The target is a bacterial protein containing a DUF1828 domain. The site considered here spans several strands, their connecting loops and a neighbouring helix, and the binder is a helical miniprotein of 79 residues.

Target sequence: MICTTIISKVGFECFPIGEGLLRIISPFTYGNDGEHVGAFIQQISDGSYKISDQGDTLLNMEARGITLNQRQLDILRSVLAHEGVELNERGEILKWAREESELEQAISDIIRASILASNGKLSSKSAITMGN

Starting binder: SNQLWDDYRYLERKALKEHKKKYGLTEDQFKELVEEMFNGKLEKEIIEMIRNGIDDISDEDLSKLINDEVEEIVKKILA

All structures and outcomes here come from computational prediction, and none has been measured. Each mutant is built on the current lead, initially the starting binder, and compared with it. Mutations always refer to the binder.

## Positions 6, 13, 30 and 35

Is it true that Asp6 to Met, Arg13 to Gln, Phe30 to Arg and Glu35 to Lys together boost affinity? No, predicted affinity falls, and the starting binder stays.

On the first helix, Met6 loses hydrogen bonds to the target's Gln42 and Gln54. Gln13 keeps a bond to the target's Gln54 backbone but gives up arginine's other contacts, including a salt bridge to Glu92. On the second helix, Arg30 leaves the target's Leu59, while Lys35 removes a like-charge pairing with the target's own Glu35. The losses probably outweigh that relief.

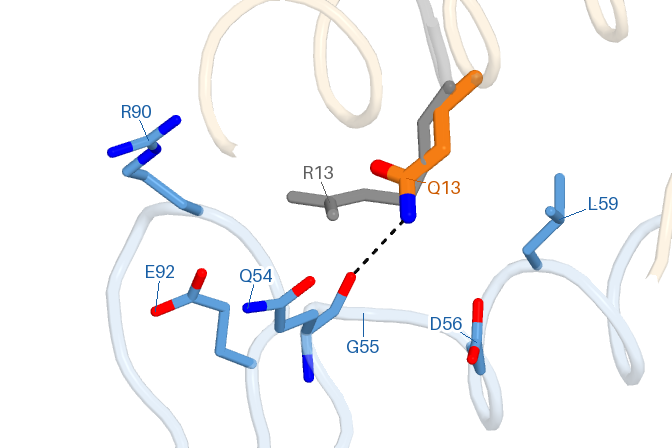
Arg13 to Gln near the target's Gln54, Arg90 and Glu92, with the old side chain gray, the new one orange and target residues blue. The close-ups each come from a single predicted structure, whose polar contacts are dashed; only those that persist from model to model count as bonds in the text.

## Positions 9 and 27

Do Arg9 to His and Glu27 to Phe improve, impair or maintain binding? They likely impair it, so neither is kept.

Phe27, on the second helix, gains contact with the target's Arg64 and Gly65. However, the shorter, mostly neutral His9 loses a salt bridge to the target's Asp56, a plausible cause of the decline.

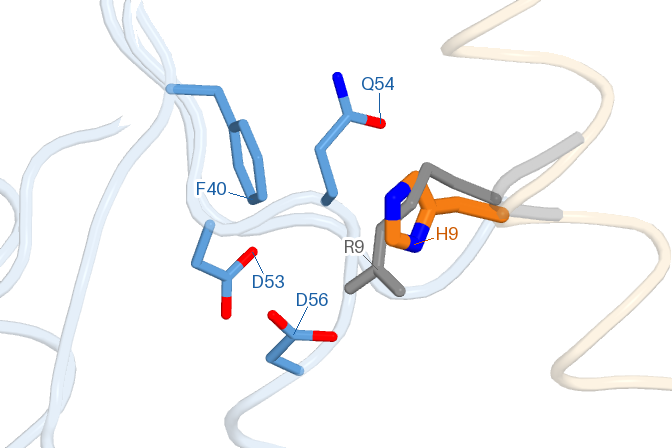
Arg9 to His near the target's Gln54 and Asp56.

## Position 27

Does Glu27 to Asn leave binding unchanged? No, predicted binding goes up, and this mutant becomes the current lead.

Glutamate only grazes the end of the target's helix, whereas asparagine rests against Ala63 there. A compact, neutral side chain may fit this spot better, even though the binder's Arg13 and Glu43 lose contacts elsewhere.

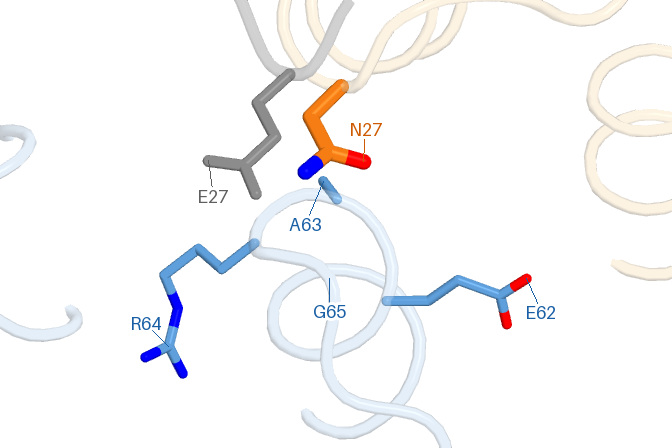
Glu27 to Asn beside the target's Ala63, Arg64 and Gly65.

## Positions 5, 10, 31 and 38

Does a mutant with Trp5 to Tyr, Tyr10 to Gln, Lys31 to Tyr and Phe38 to Tyr outperform the current lead? No, it is predicted to bind far more weakly and is dropped.

Tryptophan covers the target's Ile17, Leu21 and Phe40 and hydrogen-bonds to Gln54; the smaller Tyr5 keeps only Leu21 and Phe40. Tyr31 loses a salt bridge to the target's Asp33. New hydrogen bonds from Gln10 and Tyr38, to the target's Arg90 and Asp56 respectively, apparently cannot compensate.

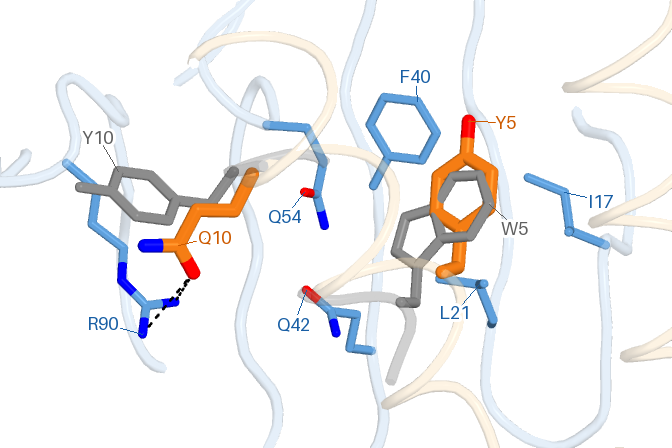
Trp5 to Tyr and Tyr10 to Gln, with the target's Ile17, Leu21, Phe40 and Arg90.

## Positions 2 and 34

How does a mutant with Asn2 to Leu and Val34 to Ile bind compared with the current lead? It binds more tightly in the model and takes over as lead.

Leu2, in the opening loop, trades a hydrogen bond to the target's Gly20 backbone for nonpolar contact with Leu21. Ile34, on the second helix, brings an extra carbon to the target's Leu59, and the contacts lost by the binder's Arg13 and Glu43 return. Better hydrophobic packing could explain the gain, though neither mutation is tested alone.

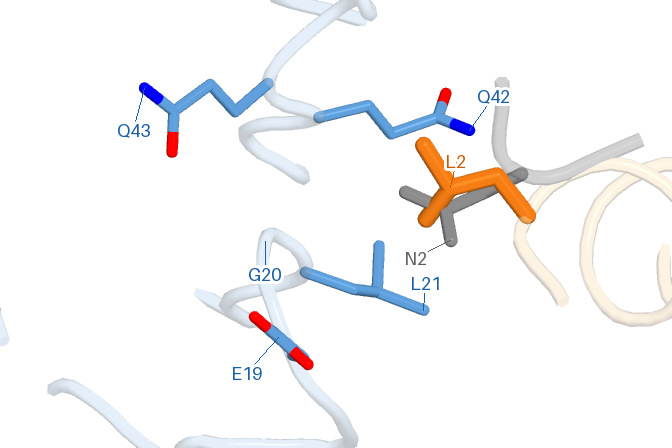
Asn2 to Leu near the target's Gly20 and Leu21.

## Positions 38 and 51

Would Phe38 to Gln and Arg51 to Leu change binding? No, the prediction is essentially the same, and the lead stands.

Gln38 lets go of the target's Arg23. On the third helix, Leu51 replaces hydrogen bonds to the target's Pro16 and Ile17 backbone with packing against Ile17 and Gly18. The old contacts may be dispensable or offset by the new ones.

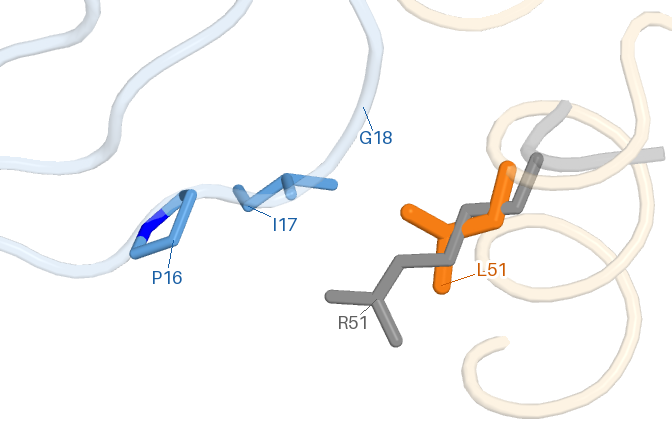
Arg51 to Leu beside the target's Pro16, Ile17 and Gly18.

## Position 47

Is it true that Ile47 to Val raises affinity? No, predicted affinity stays level, so Ile47 remains.

Both branched, nonpolar side chains reach the target's Ile17 from the third helix, suggesting that the extra carbon matters little.

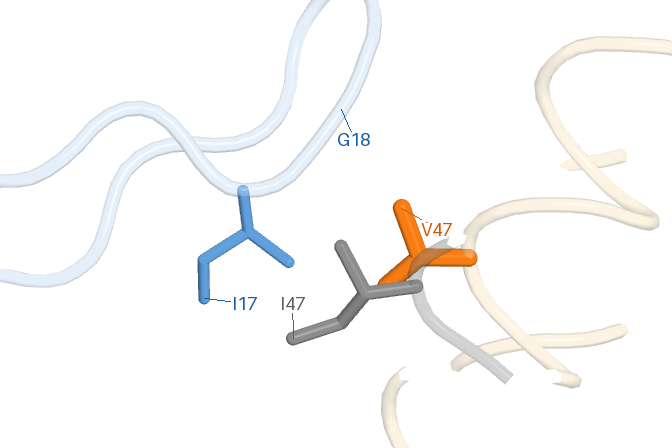
Ile47 to Val beside the target's Ile17 and Gly18.

## Positions 2 and 35

Do Leu2 to Asn and Glu35 to Lys improve, impair or maintain binding? They likely maintain it and are not adopted.

Asn2 regains its bond to the target's Gly20, and Lys35 ends the like-charge pairing with the target's Glu35. Meanwhile, the binder's Asp6 and Asp7 lose salt bridges to the target's Lys50 and Arg90, so gains and losses may cancel.

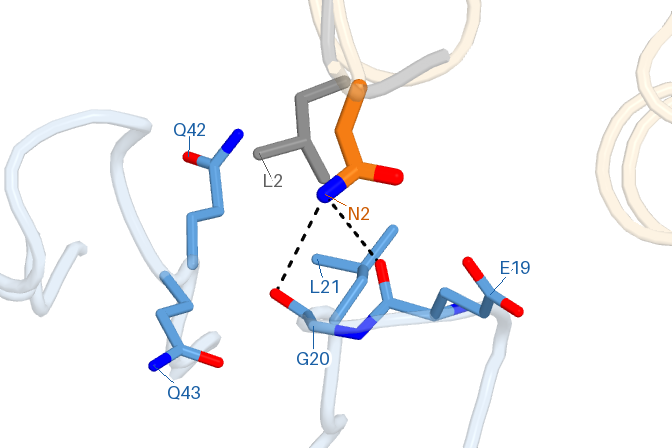
Leu2 to Asn near the target's Gly20 and Leu21.

## Positions 2, 10, 16 and 17

Do Leu2 to Phe, Tyr10 to Phe, Leu16 to Met and Lys17 to Gln leave binding unchanged? Yes, it is computed to be about equal, and the lead stays.

Phe2 spreads across the target's Glu19, Gly20 and Leu21. Phe10 still lies against the target's Arg90, suggesting that tyrosine's hydroxyl is optional. Met16, like leucine, only brushes the target's Leu59, and Gln17 swaps packing on Leu59 and Glu62 for a hydrogen bond to Glu62.

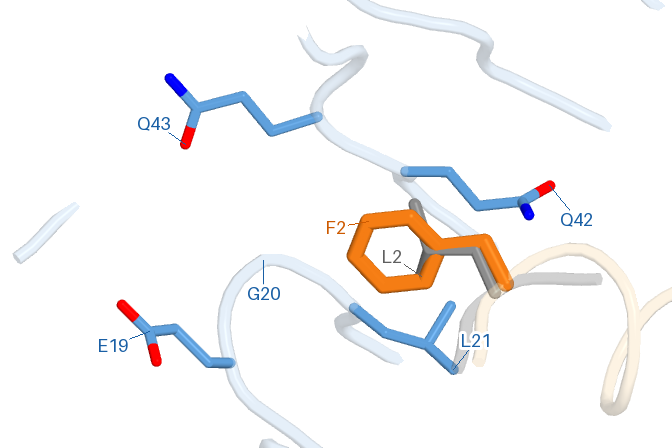
Leu2 to Phe beside the target's Glu19, Gly20 and Leu21.

## Position 18

Does the Glu18 to Lys mutant outperform the current lead? No, they are predicted to bind alike, so Glu18 stays.

Neither side chain makes lasting contact with the target, which probably explains why this first-helix position tolerates a charge reversal.

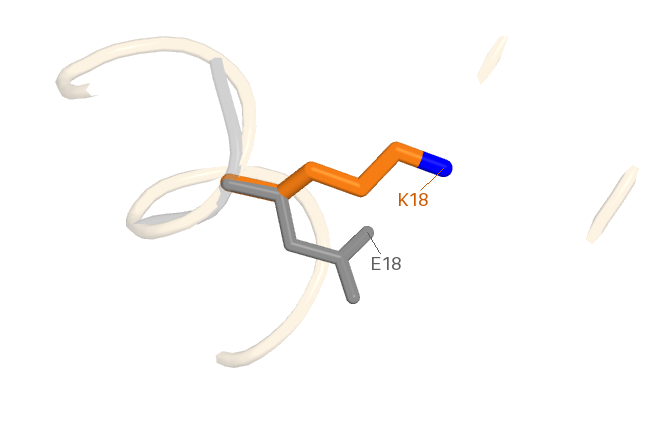
Glu18 to Lys, with no target residue near enough to draw.

## Positions 2 and 27

How does a mutant with Leu2 to His and Asn27 to Trp compare with the current lead? It is expected to bind more weakly and is set aside.

His2 bonds to the target's Glu19 and Gly20 backbone, and Trp27 spreads over Glu62, Ala63 and Gly65. Yet the binder's Lys20 loses its hydrogen bond to the target's Glu62 backbone, perhaps displaced by the bulky ring.

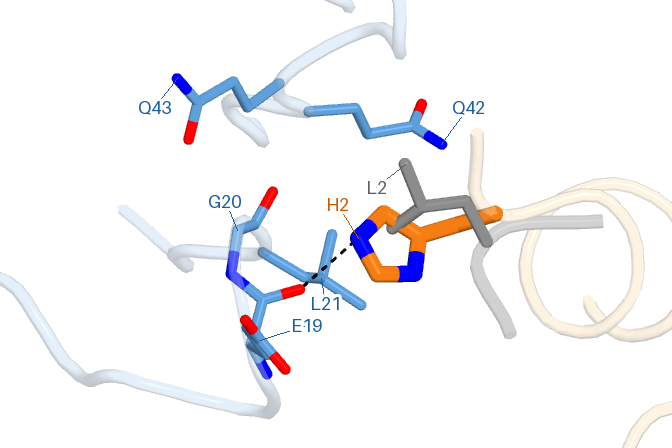
Leu2 to His near the target's Glu19, Gly20, Leu21 and Gln42.

## Positions 7, 9, 13 and 17

Would Asp7 to Asn, Arg9 to Gly, Arg13 to Gln and Lys17 to Ile change binding? Yes, predicted binding is far weaker, and all are discarded.

The model finds no reliable placement for this mutant, so its contacts are unknown. It removes the charges that pair with the target's Arg90, Asp56 and Glu92, and glycine may also destabilize the first helix.

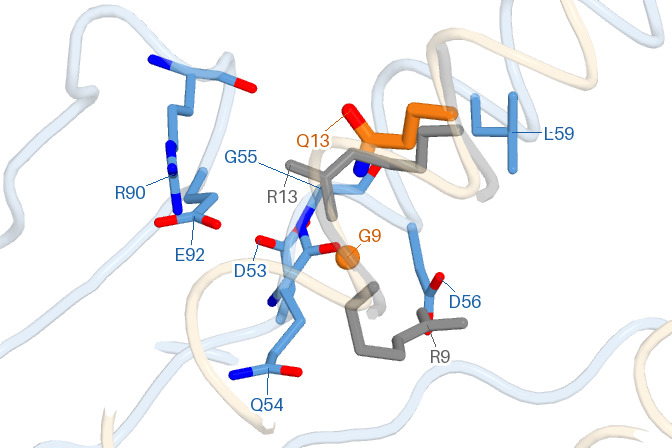
Arg13 to Gln and Arg9 to Gly, overlaid on the earlier design's pose near the target's Asp56 and Glu92.

## Positions 6 and 27

Is it true that Asp6 to Leu and Asn27 to Trp boost affinity? No, predicted affinity drops sharply, and the lead holds.

Nonpolar Leu6 cannot reproduce aspartate's bonds to the target's Gln42, Gln54 and Lys50. Trp27 again coincides with loss of the binder's Lys20 hydrogen bond. The steeper fall than with His2 and Trp27 suggests that Asp6 matters.

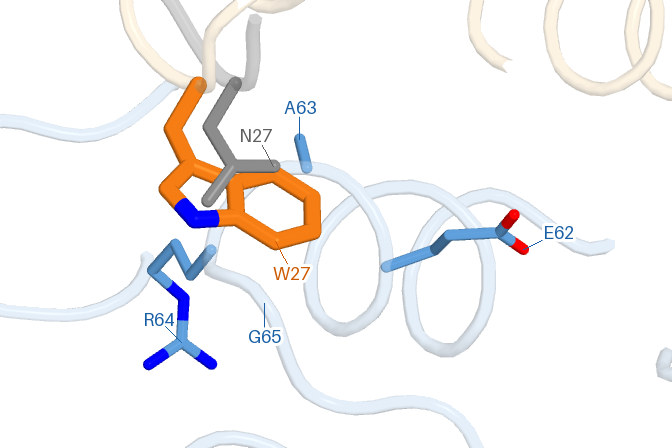
Asn27 to Trp beside the target's Glu62, Ala63 and Gly65.

## Position 20

Does Lys20 to Asp improve, impair or maintain binding? It likely impairs it severely, so Lys20 stays.

No dependable binding pose emerges. Lysine donates a hydrogen bond to the target's Glu62 backbone; aspartate cannot, and its negative charge may also repel that glutamate.

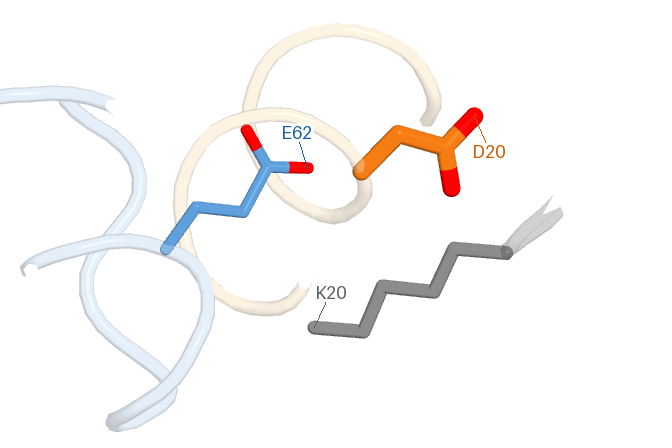
Lys20 to Asp, overlaid on the earlier design's pose near the target's Glu62.

## Positions 15, 17, 38 and 61

Do Ala15 to Ser, Lys17 to Val, Phe38 to Lys and Asp61 to Glu leave binding unchanged? No, predicted binding rises, making this the current lead.

Lys38 exchanges packing on the target's Arg23 for a salt bridge to its Glu35, a plausible but unisolated source of the gain. Val17 retains contact with the target's Glu62, while Ser15 and Glu61 have no steady partners there. The gain comes despite the binder's Trp5 losing touch with the target's Ile17 and its bond to Gln54, so those losses alone may not explain the Tyr5 mutant.

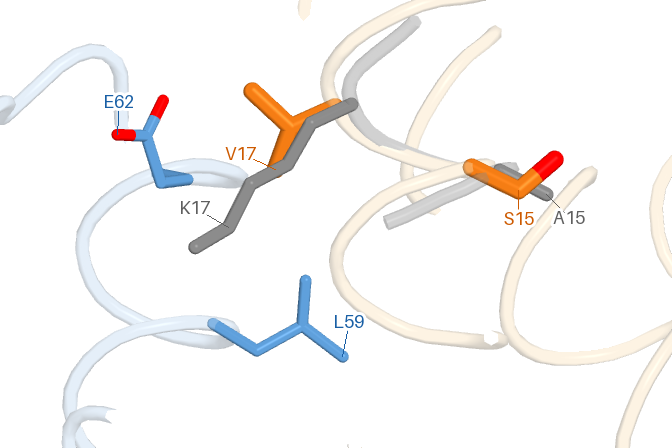
Lys17 to Val and Ala15 to Ser, with the target's Leu59 and Glu62.

## Positions 6, 9, 10 and 16

Does a mutant with Asp6 to Met, Arg9 to Ile, Tyr10 to Glu and Leu16 to Phe outperform the current lead? No, its predicted binding is much weaker, and it is dropped.

Glu10 gains a salt bridge to the target's Arg90 as the binder's Asp7 loses one, and Phe16 settles against the target's Leu59. But Met6 and Ile9 forfeit polar bonds to the target's Gln42, Lys50, Gln54 and Asp56, probably the greater cost.

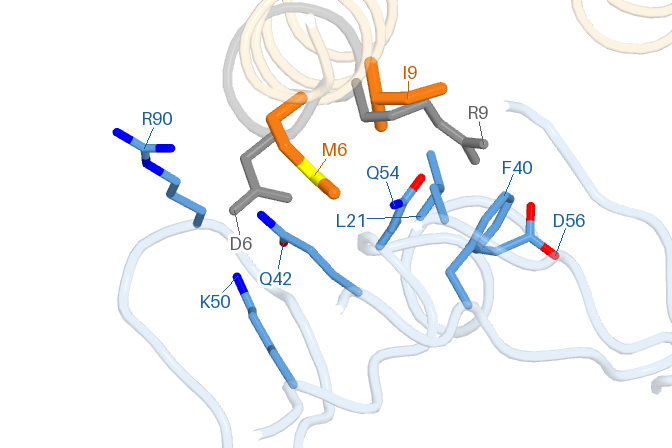
Asp6 to Met and Arg9 to Ile near the target's Gln42, Lys50, Gln54 and Asp56.

## What the target wants

The best design overall carries Leu2, Ser15, Val17, Asn27, Ile34, Lys38 and Glu61. It is predicted to bind far better than the starting binder, with a confidently modelled interface.

Final binder: SLQLWDDYRYLERKSLVEHKKKYGLTNDQFKELIEEMKNGKLEKEIIEMIRNGIDDISDEELSKLINDEVEEIVKKILA

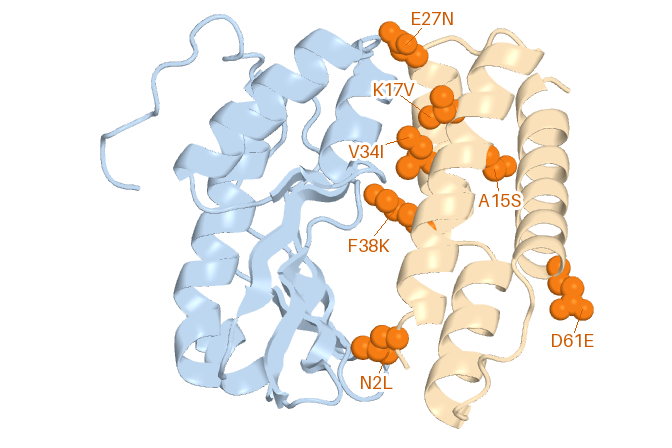
The final complex, with the target pale blue, the binder pale orange and side chains that differ from the start as orange spheres.

The predictions favor a charged face on the binder's first helix: Asp6 for the target's Gln42, Lys50 and Gln54, Arg9 for Asp56, Arg13 for Glu92, and Lys20 for the Glu62 backbone. Every mutant altering these binder positions fares worse, though only Lys20 is tested alone.

Around that face, they favor Trp5 over the target's Leu21 and Phe40, an aromatic residue at position 10 against Arg90, and nonpolar Phe30 and Ile34 against Leu59. Compact, neutral Asn27 suits the target's Ala63, and Lys38 may help by pairing with its Glu35. Binder positions 2, 17, 18, 47 and 51 appear more forgiving. The predictions argue against stripping the first helix's interface charges, placing an acid at position 20, or putting a large ring at position 27.